Researcher: What is the target?

Modeller: It is a bacterial protein of the arsenate reductase family.

Researcher: The target sequence is MQFYGYKNCSSCKSAEKFLTQKKIPYAFIDVTSTPPSAKELTRFHKISGLELKKFLNTSGEVYREMGLKDKLSSMSEAEIIKLLASNGRLIKRPLIASDDQITLGFKEEHMKVWTTK

The starting binder, a 71-residue helical miniprotein, is SRRARRYADEFEDFLDAMRKRVRGLPREEKRRIIRRGAERLLRLFREGGMNDEKFMEELRDALQDFLDDLQ

Predicted starting complex, target first:
Amino acid sequence: MQFYGYKNCSSCKSAEKFLTQKKIPYAFIDVTSTPPSAKELTRFHKISGLELKKFLNTSGEVYREMGLKDKLSSMSEAEIIKLLASNGRLIKRPLIASDDQITLGFKEEHMKVWTTK
Amino acid sequence: SRRARRYADEFEDFLDAMRKRVRGLPREEKRRIIRRGAERLLRLFREGGMNDEKFMEELRDALQDFLDDLQ
Repeated sequence: MQFYGYKNCSSCKSAEKFLTQKKIPYAFIDVTSTPPSAKELTRFHKISGLELKKFLNTSGEVYREMGLKDKLSSMSEAEIIKLLASNGRLIKRPLIASDDQITLGFKEEHMKVWTTK
Repeated sequence: SRRARRYADEFEDFLDAMRKRVRGLPREEKRRIIRRGAERLLRLFREGGMNDEKFMEELRDALQDFLDDLQ
């Protein structure tokens, strides 16, 4: 199970606490230095069934400075995936992935998907 | 709704303005100042008639994501 996060992220710390308390192992990956590749993001998108815009850190400085709120509707899925892979600050944190499950951000009720296996 | 959109836009504008205002401060001080101001603004939204608790939770989630992005 891959955990893409950032050390100074409170949502990431909350997610780590949840997993540790449930004794669920994971590999922590610093999303800002080692973002998922475009290939990996394509797979995560397929598994999640979510719109790609859910993968964006829309509250982040990079998102806002790039004006993505106004540009996103004119971008293809391939373009959005390439953009996410190019700058990990654009990726919503934490991104937690297994072979068949994805979660984005921290909601305790959503984290329960990790406890059924 | 258009009303929820207007609240969301105002909240986003507040957070963007605060990011500029706190430049140069230590990260934890930035987080403290912004969290306090944002929670006050959310309280004012509720007092002004914003009753949608799911939407208010979405704004609090956006605040958390914003604070997590601060450098």

What is the site like?

Modeller: It is rich in positive charge, with the target's R64, K69, R89, K92, R93 and K107 around a polar stretch at N8 to S10 and another at N57 to E61. The binder meets it mainly with acidic residues on helices 1 and 3. All structures and binding outcomes here are computed, not measured.

Researcher: Call the best design so far the template. In the first trial, do R19K, D61E and Q64E leave binding intact?

Modeller: No, they are predicted to impair it severely. In the template, binder R19 hydrogen-bonds to the backbone of target S59, binder D61 pairs with target K107, and binder Q64 hydrogen-bonds to target S10. The variant cannot be placed reliably, so the loss can't be traced to one mutation. The starting design remains the template.

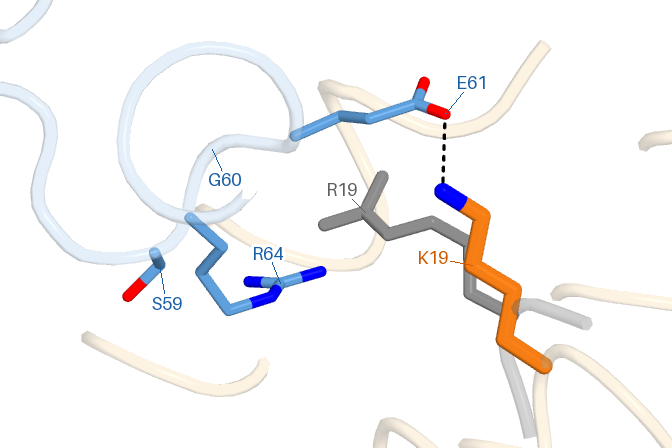
R19K near target S59, E61 and R64, with the old side chain gray, the new one orange and the target's residues blue. Only one of the repeated predictions is pictured each time, with dashes for its possible hydrogen bonds; only those that persist from model to model count as bonds in the text.

Researcher: Do D9A, R27V and Q64F do anything to binding at all?

Modeller: Yes, they weaken predicted binding. The binder loses D9's salt bridge to target K69 and R27's hydrogen bond to the backbone of target N8. It also docks differently, with F64 against target E61 and R64, away from S10. Stripping out polar anchors may let it slip, and the variant is dropped.

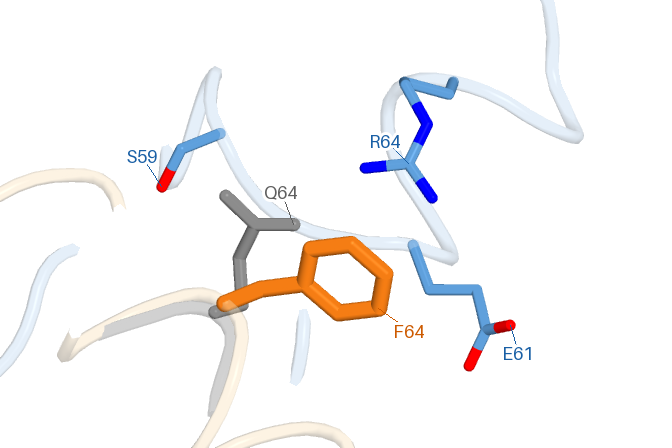
Q64F with target S59, E61 and R64, the old binder laid onto the new pose.

Researcher: Would a variant with D61P, Q64F and D65S be preferred over the template?

Modeller: No, the template is predicted to bind far better, and the variant has no dependable placement. The mutations remove the helix 3 side chains that hold target K107, S10 and K92. Proline may also distort the helix.

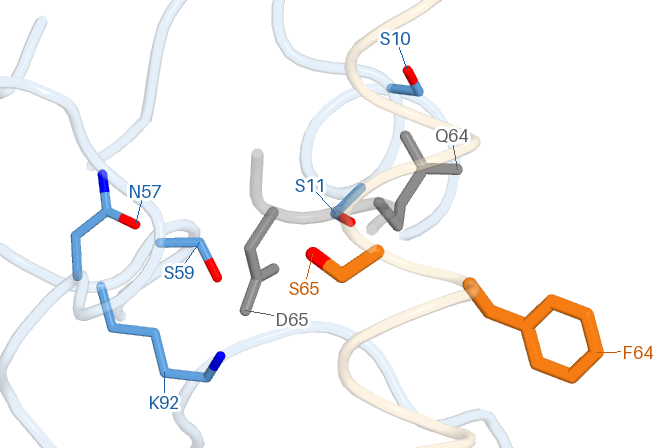
D65S and Q64F near target S10, S59 and K92, the variant laid onto the earlier design's pose.

Researcher: Does binding survive I34S, L44R and D61E?

Modeller: Yes, and it improves in the prediction, so this becomes the template. Binder positions 34 and 44, on helix 2, make no lasting target contact before or after. Binder E61 keeps the salt bridge to target K107 with a longer side chain. Binder E12 gains a salt bridge to target R64, although it and D16 lose their packing there. No single mutation can take the credit, but D61E, also present in the first trial, is evidently tolerable in this company.

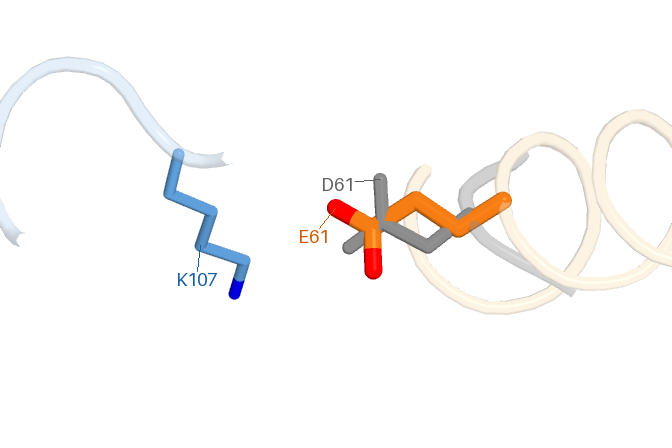
D61E with target K107.

Researcher: Do R5E, D9E and E12D have any effect?

Modeller: Not really, they are predicted to be neutral, and the template stays. Binder position 5 remains out of contact, and E9 loses the salt bridge D9 made to target K69. Binder D12 keeps its salt bridges to target R64 and K69 and adds a backbone hydrogen bond with R64. Gains and losses may cancel.

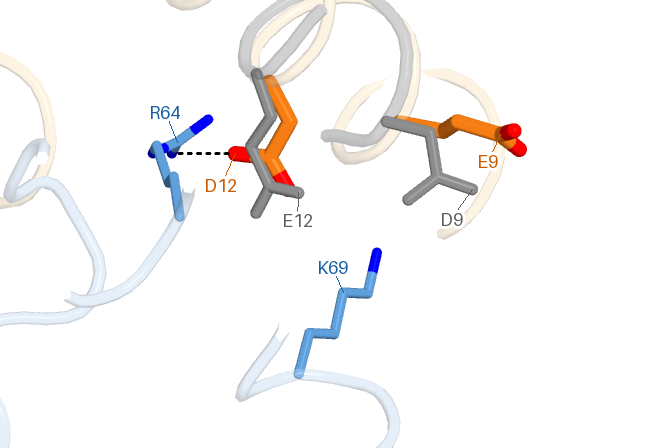
E12D and D9E with target R64 and K69.

Researcher: Would E61S, F66Y and D69Y be preferred for engaging the target?

Modeller: No, the template is favored by a wide margin in the prediction, and the variant finds no reliable fit. Binder E61's pairing with target K107 is removed. So is binder D69, which lies against target G60, hydrogen-bonds to the backbone of target E61 and forms a salt bridge with R89. Binder F66 only grazes target S59, so the lost acids are plausible causes, though neither is isolated.

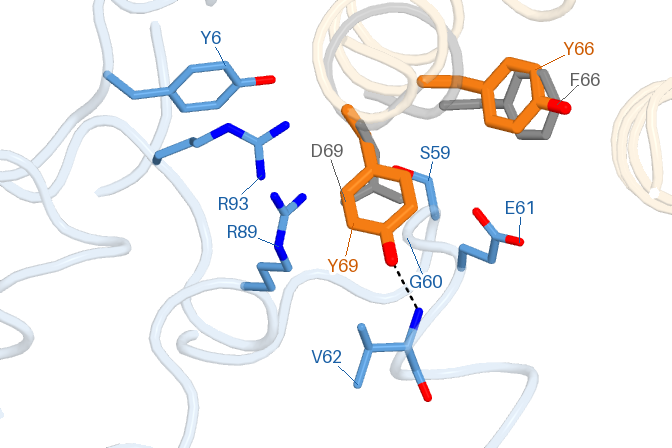
D69Y and F66Y near target S59, G60, E61, R89 and R93.

Researcher: Do R5Y, F66R and D69K leave binding intact?

Modeller: No, predicted binding falls sharply, with no trustworthy docking. Binder R5 has no steady partner to lose, but the other mutations bring positive charge toward a basic surface, and lysine replaces the acid paired with target R89. Repulsion is a reasonable inference, and the template stands.

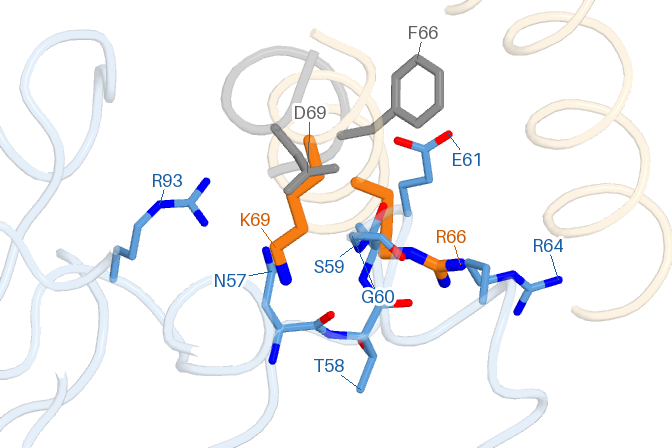
D69K and F66R near target N57, S59, E61 and R93, the variant laid onto the earlier design's pose.

Researcher: Does D68R alone do anything?

Modeller: Yes, it greatly weakens predicted binding and is discarded. Binder D68 nestles against target C9 and S10, hydrogen-bonding to both the backbone and side chain of S10. A short carboxylate suits such a cluster of donors. Arginine is long, positive and itself a donor, which probably explains why the variant cannot be placed with confidence.

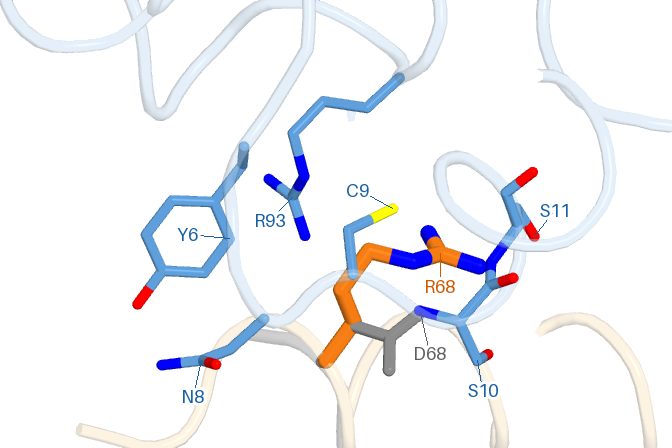
D68R near target N8, C9, S10 and R93, the variant laid onto the earlier design's pose.

Researcher: Would Q71N be preferred over the template?

Modeller: No, the template is expected to bind better. Binder Q71, the C-terminal residue, rests against target R89. Asparagine is one methylene shorter and only brushes R89 and Y6. Binder D16 regains packing on target R64, but the lost reach seems to matter more.

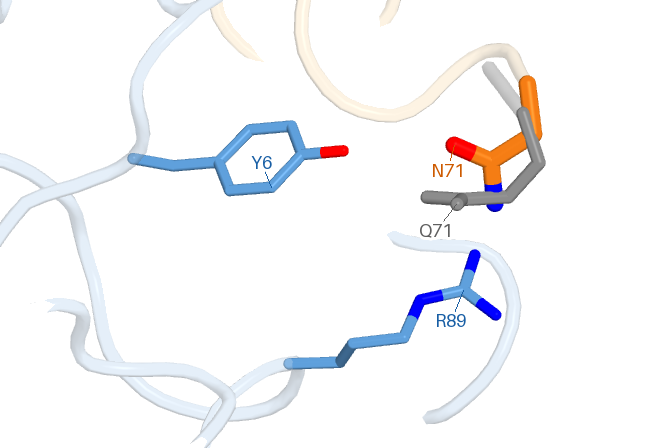
Q71N with target Y6 and R89.

Researcher: Does binding hold up with R27W, E61L and F66L?

Modeller: No, it is predicted to suffer badly, leaving no reliable complex and the template unchanged. Tryptophan replaces binder R27, which hydrogen-bonds to the backbone of target N8. Leucine at binder 61 cannot pair with target K107, and the ring at binder 66 is gone. Their separate shares are unknown.

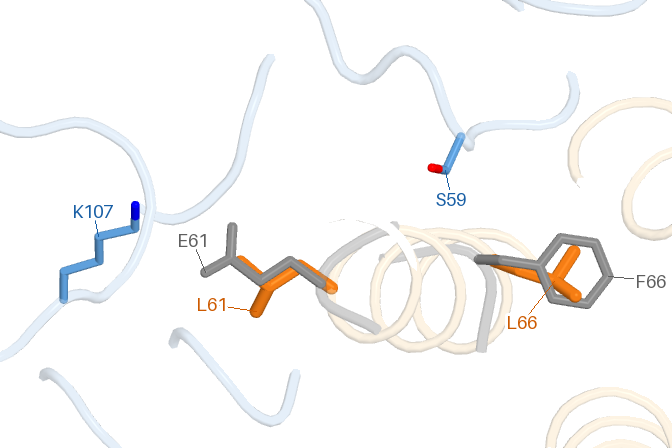
E61L and F66L near target S59 and K107, the variant laid onto the earlier design's pose.

Researcher: Do R5W, R19Q and D65Q change anything?

Modeller: Yes, they weaken modelled binding greatly and are not kept. Binder W5 stays clear of the target. Binder Q19 still lies against target E61 but loses the hydrogen bond to the S59 backbone. Binder Q65 trades the salt bridge with target K92 for a hydrogen bond to the R93 backbone, and binder E12 loses its salt bridge to target R64. The new neutral contacts may be poor substitutes for those charge pairs.

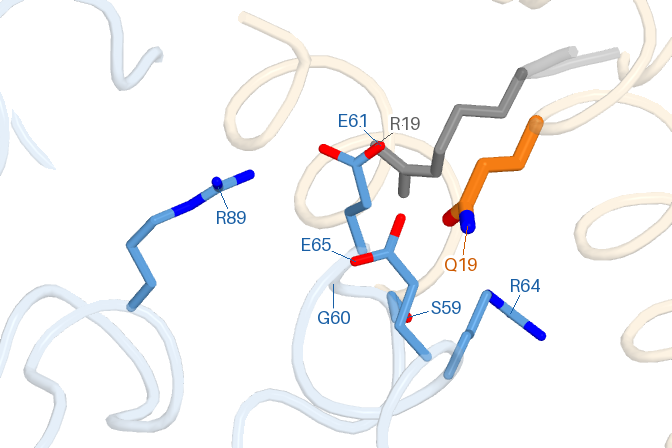
R19Q with target S59, E61, R64 and R89.

Researcher: Would D16G be preferred?

Modeller: No, neither is predicted to bind better, so the template stays. Glycine at binder 16 gives up the salt bridge to target R64, and binder E12 loses its own as well. The contacts don't explain why this costs so little, but those pairings appear dispensable here.

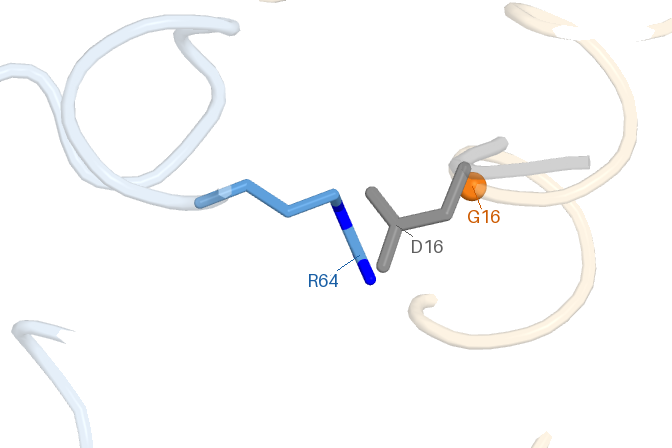
D16G with target R64.

Researcher: Does R19L leave binding intact?

Modeller: Yes, and it improves predicted binding, making this the new template. Binder R19 hydrogen-bonds to the S59 backbone but holds a positive charge near target R89. Leucine removes that charge and lies against target E61 and R64. Binder L15 now meets R64 too, and binder D69 gains a hydrogen bond to target N57. That comes despite binder D9 and E12 losing their salt bridges to target K69, and binder R27 its hydrogen bond to N8. Nonpolar packing and reduced repulsion probably both help. Lysine and glutamine at this position came with other mutations, so they offer no clean comparison.

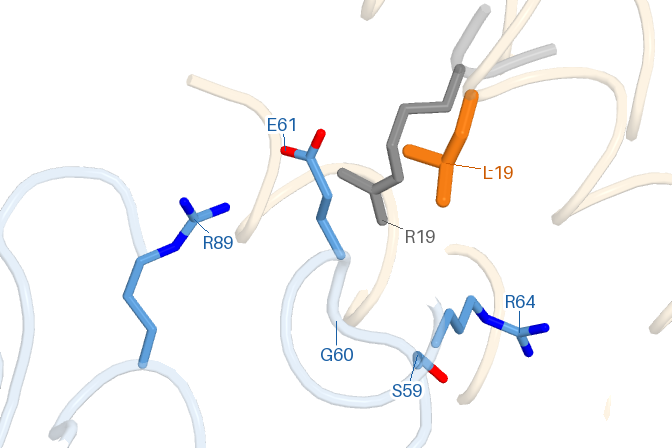
R19L with target S59, E61, R64 and R89.

Researcher: Does F66P do anything at all?

Modeller: Yes, predicted binding drops steeply, with no dependable docking, so it is left behind. Binder F66's faint contact with target S59 can hardly explain that. Proline probably disrupts helix 3 between the anchors D65 and D68, and the ring may also support the binder's own fold.

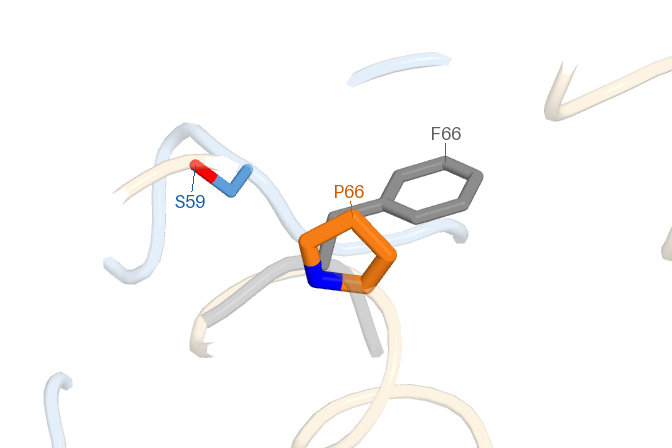
F66P near target S59, the variant laid onto the earlier design's pose.

Researcher: Would E58A be preferred over the template?

Modeller: No, they come out about level in the prediction, and E58 stays. This binder position is on helix 3, but neither glutamate nor alanine holds a target contact there.

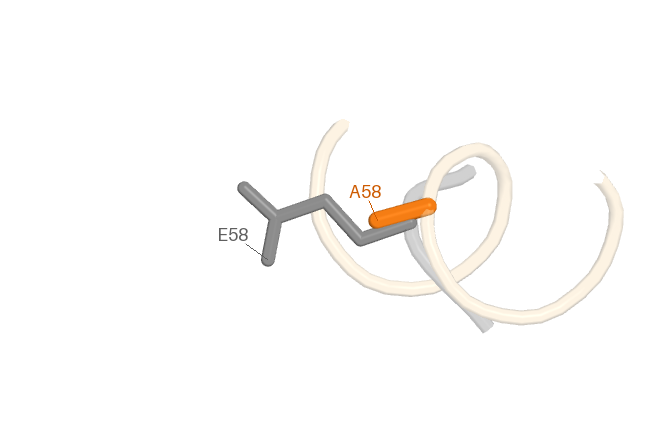
E58A, with no target residue close enough to be drawn.

Researcher: Does A4I leave binding intact?

Modeller: Yes, predicted binding is essentially untouched, and the template is kept. Binder position 4, early in helix 1, is off the interface with either side chain, so the added bulk has no target surface to cover.

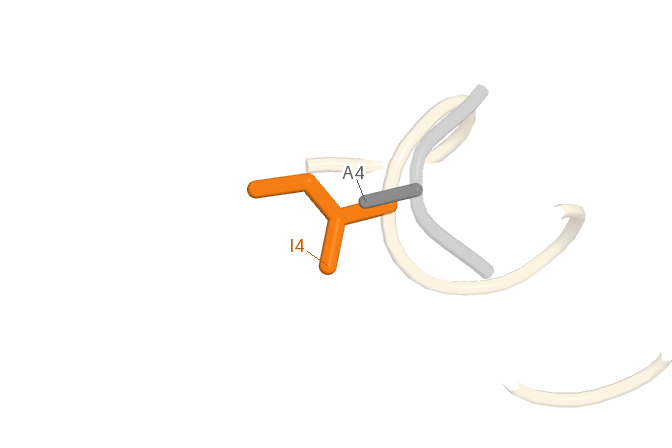
A4I, with no target residue near enough to be shown.

Researcher: Do R3L, E12D and E47R do anything to binding?

Modeller: Yes, they strengthen it in the prediction, and all are carried forward. Binder positions 3 and 47 stay out of contact. Binder E12 pairs only with target R64, whereas D12 also pairs with target K69 and makes a backbone hydrogen bond with R64. That may be the gain, but E12D was earlier part of a neutral trial and is never tested alone.

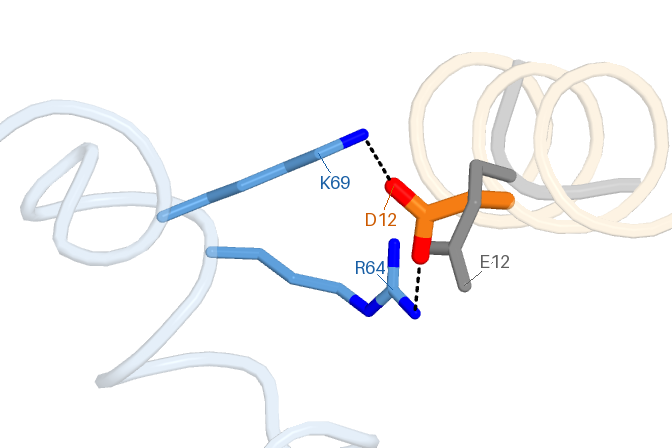
E12D with target R64 and K69.

Researcher: Which design is best overall?

Modeller: That last one, which carries R3L, E12D, R19L, I34S, L44R, E47R and D61E. It is predicted to bind far better than the start, with a confidently modelled interface.

Its sequence is SRLARRYADEFDDFLDAMLKRVRGLPREEKRRISRRGAERLLRRFRRGGMNDEKFMEELREALQDFLDDLQ

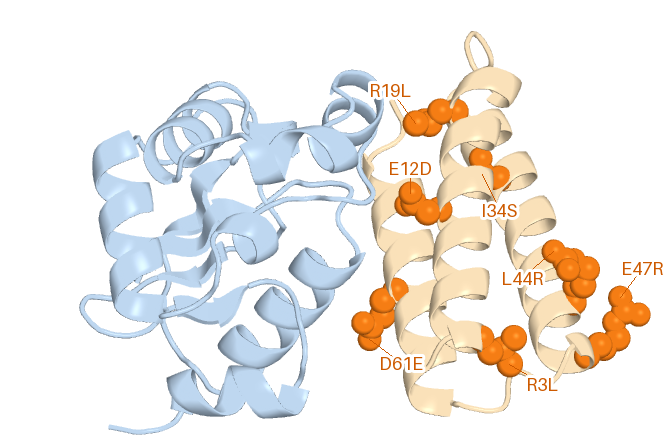
The whole final complex, with the target pale blue, the binder pale orange and side chains that differ from the start as orange spheres.

Researcher: So what does this target want from a binder?

Modeller: The predictions favor an intact helix 3 with an acidic face. The clearest case is binder D68, a short acid against target C9 and S10. They also favor binder D69 for target R89 and R93, D65 for K92, an acid at 61 for K107 and Q64 for S10, although that evidence comes from combined mutations. At binder 71, glutamine suits target R89 better than the shorter asparagine.

On helix 1, they favor leucine at 19, packing with L15 against target R64, and an acid at 12 for target R64 and K69. Binder positions 4, 16 and 58 tolerate the changes tried. What the predictions disfavor is proline within helix 3, positive charge facing the basic patch, and giving up the short acids and polar anchors that hold helix 3 in place.